Researcher: The target is a PASTA domain-containing protein from Mycobacteriaceae.

Target sequence: MVVPTSAPTRSWTMPDLTGRNLQAAQDAIQALTNDEVFFTSSTDLTGRGRNQVLDRNWQVCTSTPAPGATFTKDTAINFGVVRVDTERCP

Starting minibinder: NFKYPFTFMDLFKNGSIEELKDIIDDLKKGIDKGEGDELVQVDKNGRTKTIRQLYDMFLKRLKEKQ

Backbone model:
Amino acid sequence: MVVPTSAPTRSWTMPDLTGRNLQAAQDAIQALTNDEVFFTSSTDLTGRGRNQVLDRNWQVCTSTPAPGATFTKDTAINFGVVRVDTERCP
Amino acid sequence: NFKYPFTFMDLFKNGSIEELKDIIDDLKKGIDKGEGDELVQVDKNGRTKTIRQLYDMFLKRLKEKQ
Repeated sequence: MVVPTSAPTRSWTMPDLTGRNLQAAQDAIQALTNDEVFFTSSTDLTGRGRNQVLDRNWQVCTSTPAPGATFTKDTAINFGVVRVDTERCP
Repeated sequence: NFKYPFTFMDLFKNGSIEELKDIIDDLKKGIDKGEGDELVQVDKNGRTKTIRQLYDMFLKRLKEKQ
């Protein structure tokens, strides 16, 4: 039995999450997509390779896809981050 | 939230000395902000620990590796 697959994939517009802490950014994506995009990734923009284990300690400097771009449930989302309070976005 | 695909327990078991130090620093900042009693998920099964419990666990783990 062949299931029709012609229905379009749901898409969303990436909000501008720059300046938000990483936890708030992840929560915003989950809320926007009704948890269809539940997991995102993040990268330490200082090049030190630090793990972001308490997301509230990190601020969003960049996103891929960029603010305003279209994404789907299959799009890999990554936030470029630095520490809050003590580090500035490059 | 924690970074996919690694959980706190994955980092605890497999973390290098440098990774453990960075994690301990992050946890300490949370404690200094008064968040030490907040629960965070530590594995894929949904188990939780407080930030303070994780700090103590990771600090002990670092000492074992030194």

Modeller: Every gain, loss or lack of change, like every structure, is computed rather than measured.

Researcher: Binder loop residue E35 forms a salt bridge with target R56. Can I order E35→Y without expecting to lose binding?

Modeller: Yes, predicted binding holds about steady. Tyrosine packs against R56, perhaps making up for the lost charge pair. The start remains the running best.

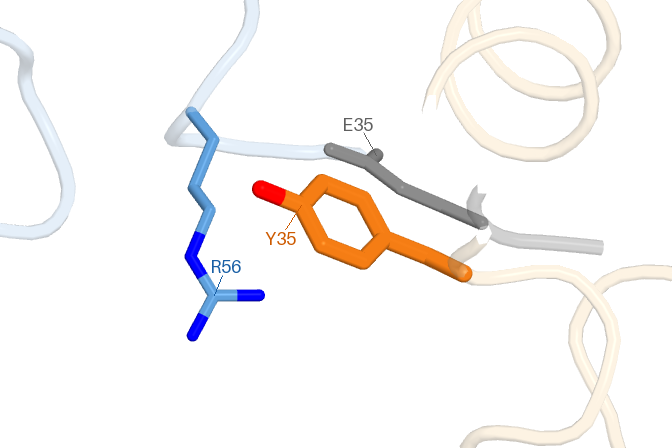
Binder E35→Y beside target R56, with the old side chain gray, the new one orange and the target blue. Throughout, dashed lines are the polar contacts of just the one model drawn; some don't hold up in repeat predictions, and the text doesn't count them.

Researcher: F8, in the binder's first helix, rests against target V53. Would F8→L make a stronger or a weaker candidate?

Modeller: Much stronger, by prediction, and it becomes the running best. Leucine still meets V53, but the pose shifts: binder F2 reaches target F39 and binder K3 pairs with target D55, while binder D26 stops packing against target N57. The smaller side chain may let the binder settle more favorably.

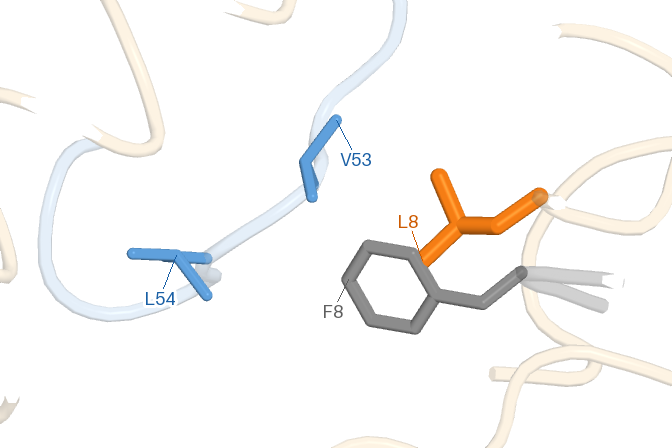
F8→L with target V53 and L54.

Researcher: In the binder's second helix, D22 forms a salt bridge with target R48, lies against R50 and hydrogen-bonds through its backbone to R83. Would D22→S be a step backward?

Modeller: Yes, predicted binding worsens sharply. Of those partners, serine keeps only R50, and the new binder F2 and K3 contacts disappear. Binder D26 and K29 gain contacts with target R83, but this arginine-rich patch probably needs the negative charge at position 22.

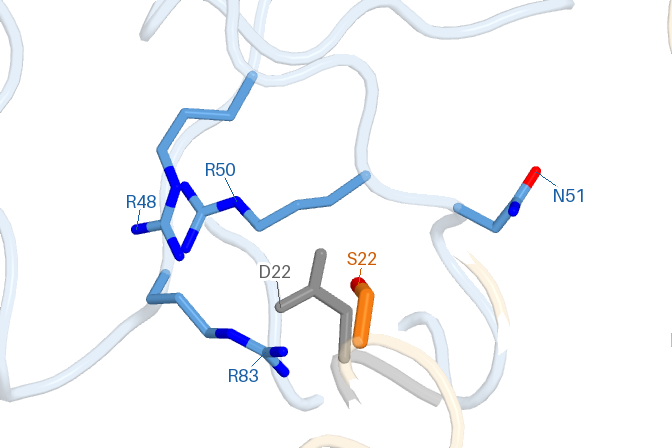
D22→S with target R48, R50, N51 and R83.

Researcher: Binder loop residue K3 touches target D55 and pairs with its charge. Is K3→R safe to order?

Modeller: Yes, binding is expected to stay level. Arginine keeps the salt bridge and adds a hydrogen bond to the backbone of target Q52. Either positive residue seems adequate, and K3 stays.

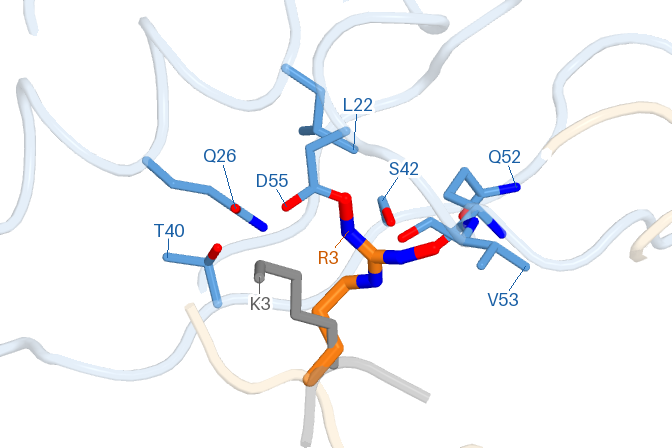
K3→R with nearby target residues, including Q52, V53 and D55.

Researcher: Binder K29, in the second helix, sits near the like charge of target R83. Is the K29→W design stronger or weaker?

Modeller: Far weaker, the predictions say. Tryptophan lies against target N57, R83 and T86, and binder D26 pairs with R83, but binder D22 loses target R48 and R50. Accommodating the bulky ring may cost more than removing the repulsion gains.

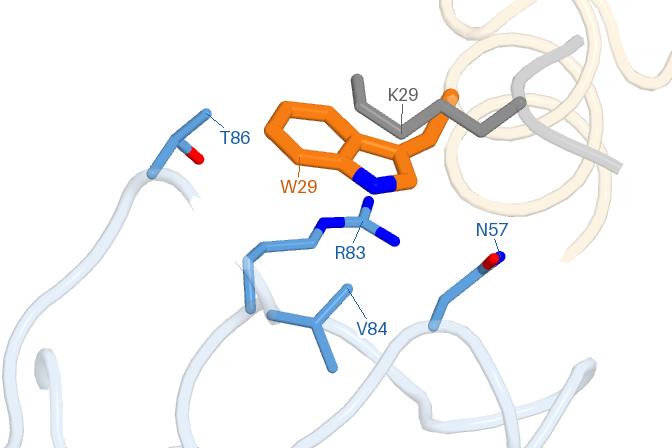
K29→W with target N57, R83, V84 and T86.

Researcher: On the same binder helix, D26 nestles against target V53 and L54 and hydrogen-bonds to their backbone, as well as to N57 and W58. Would D26→F set the binder back?

Modeller: Yes, modelled binding falls steeply, and there is no reliable placement on the target. A phenyl ring cannot replace aspartate's side-chain hydrogen bonds, which is the likely cause.

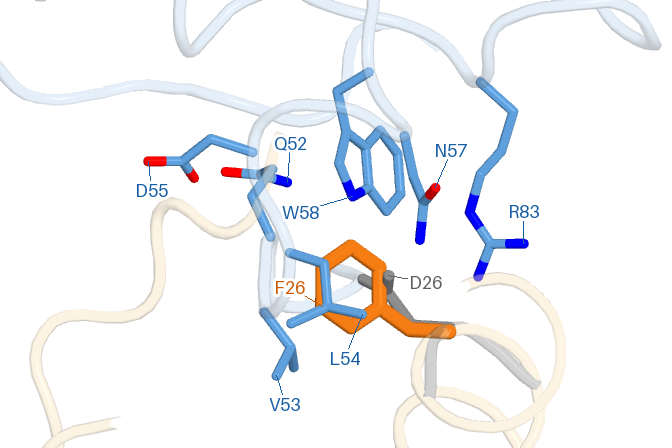
D26→F laid onto the earlier pose, near target V53, L54, N57 and W58.

Researcher: Its binder neighbor L27 leans on target L54. Can I order L27→F without worry?

Modeller: No, predicted binding drops heavily. The pose is too uncertain to read contacts from, though the ring may be too large for leucine's space.

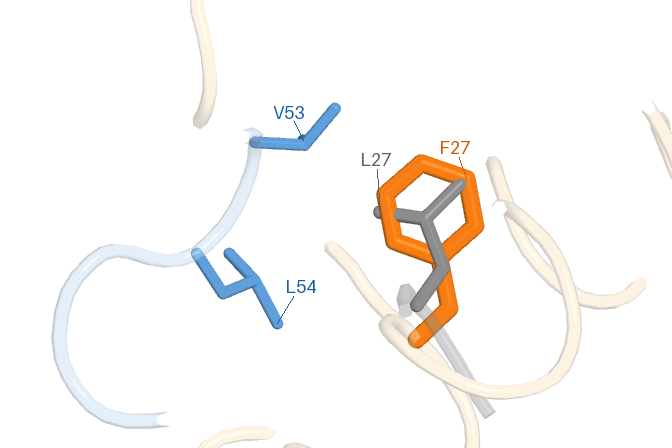
L27→F with target V53 and L54.

Researcher: Further along that helix, binder K33 hydrogen-bonds to target N57. Would K33→W strengthen or weaken the candidate?

Modeller: It is predicted to weaken it greatly, with no dependable pose. Possibly a rigid ring cannot stand in for lysine's flexible polar reach.

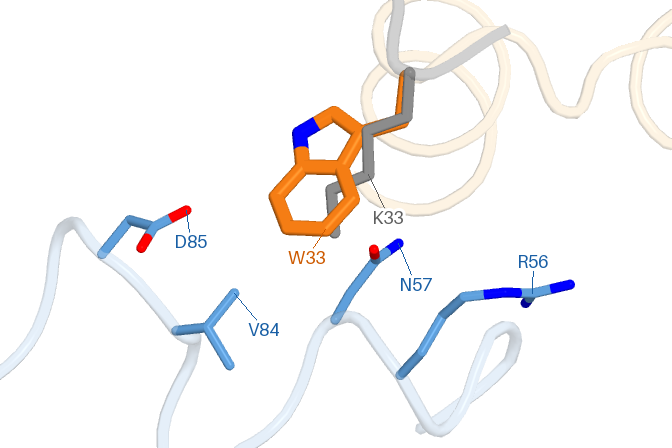
K33→W with target R56, N57, V84 and D85.

Researcher: Binder E18, early in the second helix, only grazes target R48. Would E18→L be a step backward?

Modeller: Yes, a large one in the predictions. Leucine makes no lasting target contact, though binder K3 gains a hydrogen bond to target Q52 and binder D26 a salt bridge to target R83. The contacts don't explain the drop; longer-range attraction to the arginines might matter.

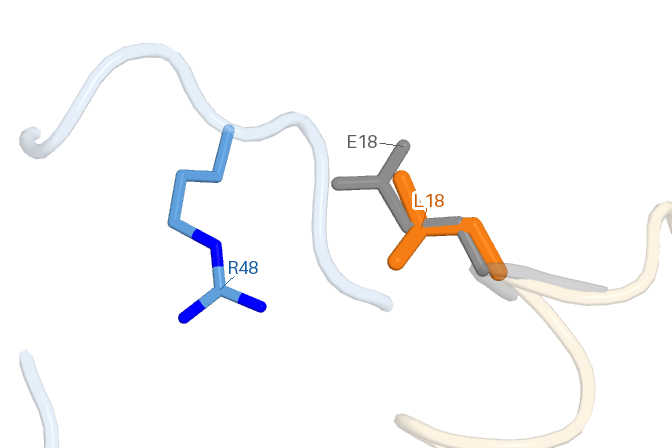
E18→L with target R48.

Researcher: Next to it, binder E19 just brushes target N51. Can I order E19→Q without expecting weaker binding?

Modeller: Yes, binding is predicted to improve, and this becomes the running best. Glutamine still only brushes N51, and binder F2 and K3 lose their packing with target F39 and salt bridge with D55, respectively. These contacts leave the gain unexplained.

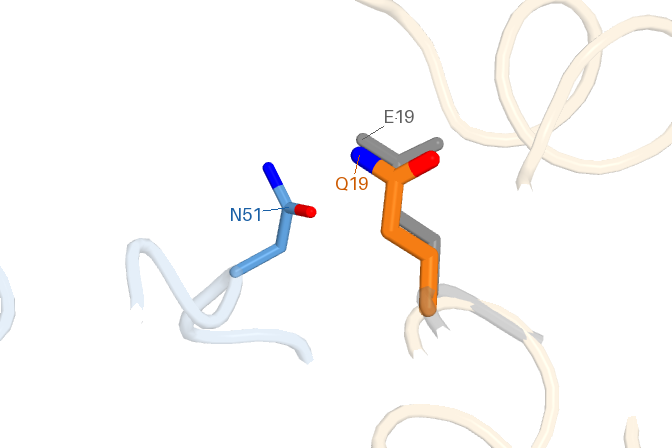
E19→Q with target N51.

Researcher: With L8 and Q19 in place, binder D26 still hydrogen-bonds to target V53, L54, N57 and W58. Is D26→T stronger or weaker?

Modeller: Much weaker, as modelled, and its placement is uncertain. Threonine is polar, but it probably lacks the charge and geometry this site needs.

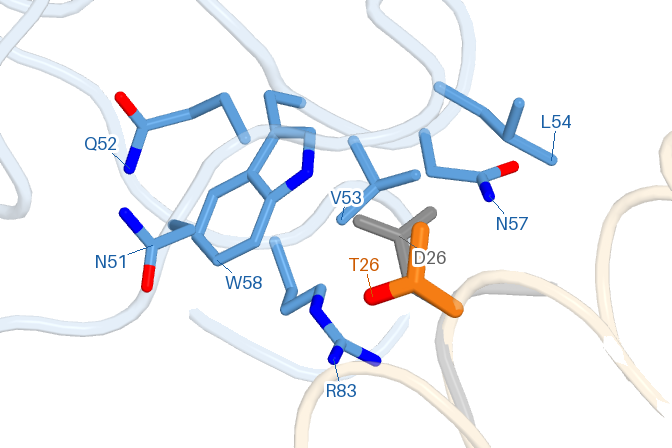
D26→T laid onto the earlier pose, near target V53, L54, N57 and W58.

Researcher: Binder I23, in the second helix, presses on target V53. Would I23→Y lose ground?

Modeller: Yes, predicted binding is far poorer, and no trustworthy pose emerges. Tyrosine may be the wrong shape for a close fit against valine.

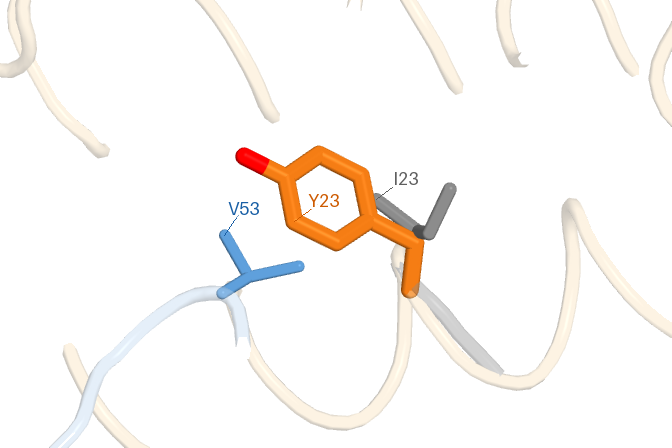
I23→Y laid onto the earlier pose, beside target V53.

Researcher: Binder K29 still faces the positive charge of target R83. Can I safely order K29→M?

Modeller: Yes, computed binding improves, and the mutation joins the running best. Methionine packs against target N57 and R83, although binder D25 loses its salt bridge to R83 and binder L27 its contact with target L54. Like tryptophan it removes the repulsion, but its slim, flexible chain apparently fits without disturbing binder D22.

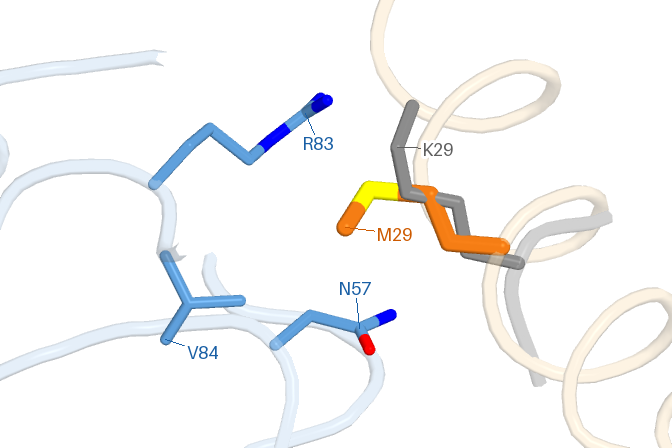
K29→M with target N57, R83 and V84.

Researcher: Binder D26 retains its hydrogen bonds and its packing against target V53. Would D26→I be a stronger or a weaker candidate?

Modeller: Far weaker in the predictions, with no settled pose. Isoleucine would presumably leave the target's backbone groups without a hydrogen-bonding partner.

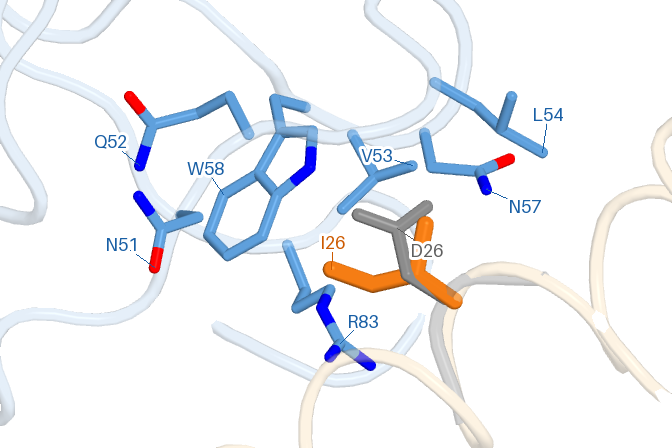
D26→I laid onto the earlier pose, near target V53, L54, N57 and W58.

Researcher: Returning to binder I23 against target V53, would I23→M be a setback?

Modeller: Yes, a severe predicted one. Methionine still touches V53, and binder L27 regains target L54, so the contacts give no clear cause. Taken with tyrosine, this suggests that isoleucine's compact, branched shape matters.

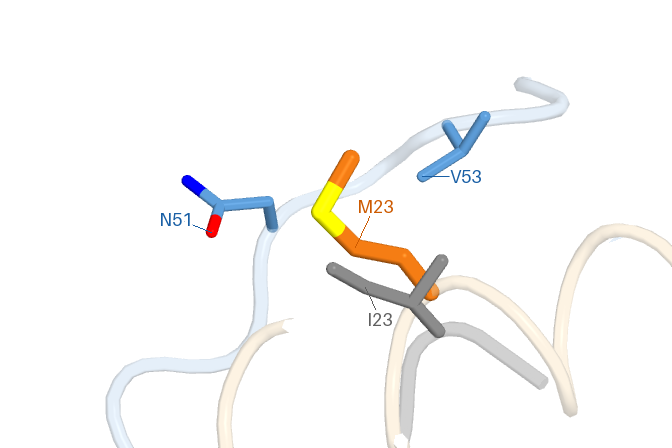
I23→M with target N51 and V53.

Researcher: Binder G30, in the second helix, makes only glancing contact with target L54 and N57. Can I order G30→L without concern?

Modeller: No, binding is expected to fall sharply. Leucine reaches N57, but the binder shifts. Despite new contacts with target L54 and R83, binder L11 loses target N51, D22 its salt bridge to target R48, and D26 its packing on target V53. Glycine probably allows the helix a close approach.

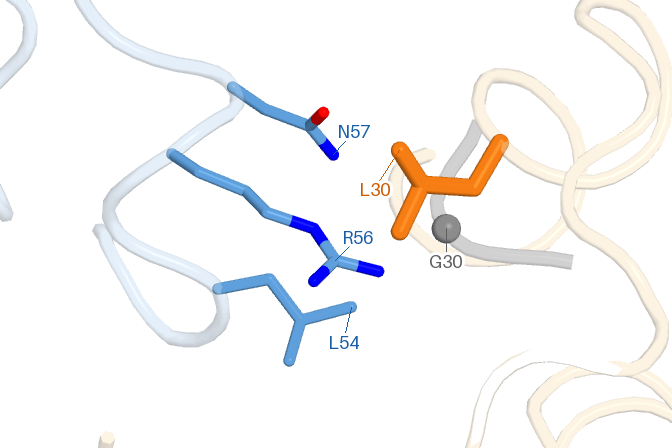
G30→L with target L54, R56 and N57.

Researcher: Binder E35 still pairs with target R56. On the current running best, is E35→Y stronger or weaker?

Modeller: Neither; it is again predicted to be about equivalent, so E35 stays. Tyrosine lies against R56, binder K3 regains target D55, and binder M29 loses target R83. Packing and charge pairing seem interchangeable at this position.

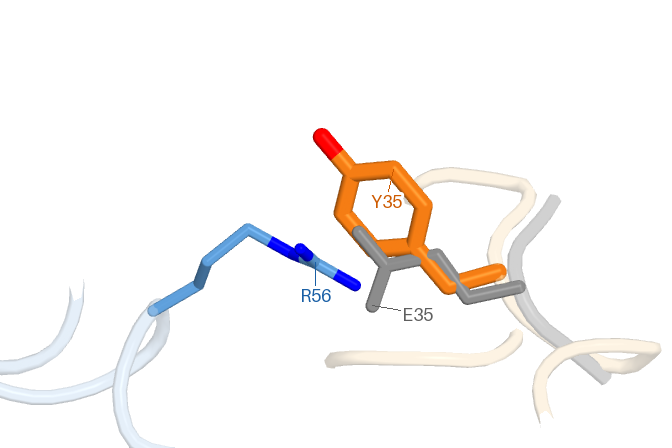
E35→Y with target R56.

Researcher: Binder loop residue Y4 rests on target N51. Would Y4→N be a step backward?

Modeller: No, the prediction is more like standing still, and Y4 is kept. Asparagine has no consistent target contact, while binder L27 regains target L54. The tyrosine contact appears dispensable.

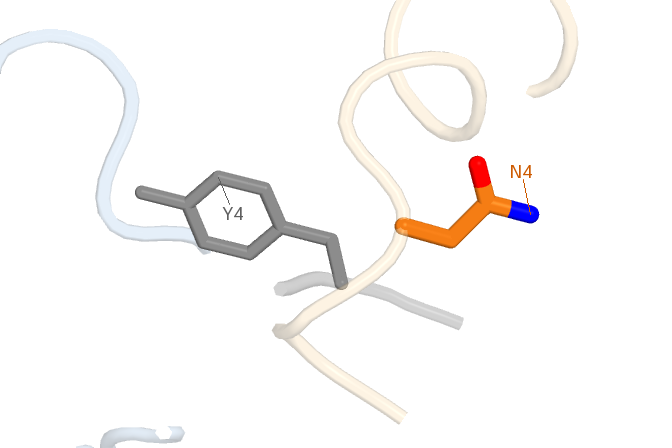
Y4→N with the old binder laid onto the new pose and no target residue close enough to draw.

Researcher: Binder D26 hydrogen-bonds to target V53, L54, N57 and W58. Can I order D26→Y and expect binding to hold?

Modeller: No, predicted binding drops greatly, and the binder cannot be placed with confidence. Like phenylalanine, threonine and isoleucine, tyrosine probably cannot reproduce the bonds of a compact carboxylate.

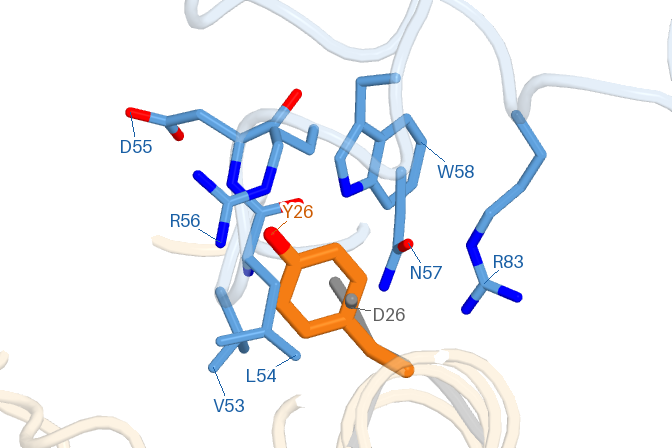
D26→Y laid onto the earlier pose, near target V53, L54, N57 and W58.

Researcher: Which design is best overall?

Modeller: The one carrying F8→L, E19→Q and K29→M. It is predicted to bind far better than the start, with a confidently modelled interface.

Its sequence is: NFKYPFTLMDLFKNGSIEQLKDIIDDLKMGIDKGEGDELVQVDKNGRTKTIRQLYDMFLKRLKEKQ

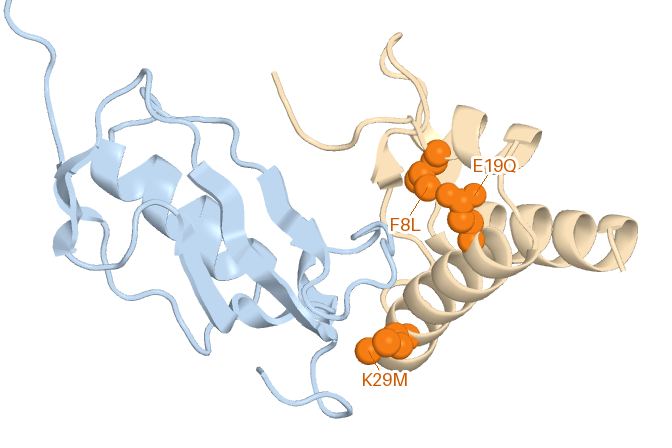
The whole final complex, with the target pale blue, the binder pale orange and side chains that differ from the start as orange spheres.

Researcher: What does this target want from a binder?

Modeller: The predictions favor an interface carried by the binder's second helix, with aspartate at 26 to hydrogen-bond to target N57, W58 and the V53–L54 backbone, and aspartate at 22 to pair with target R48. Around target V53 and L54 they favor branched aliphatic side chains: binder L8, I23 and L27, alongside the unvaried I51. Near target R83, flexible, neutral methionine at binder position 29 does best of those tried. They also favor binder E18 and Q19, for unclear reasons, along with G30 and K33 beside target N57.

Binder loop positions 3, 4 and 35 tolerate the mutations tried. The predictions argue against replacing D22 or D26, putting aromatic rings at 8, 23, 27, 29 or 33, or adding bulk at 30. Even a hydrophobic swap that keeps its contact, such as I23→M, can carry a large predicted cost.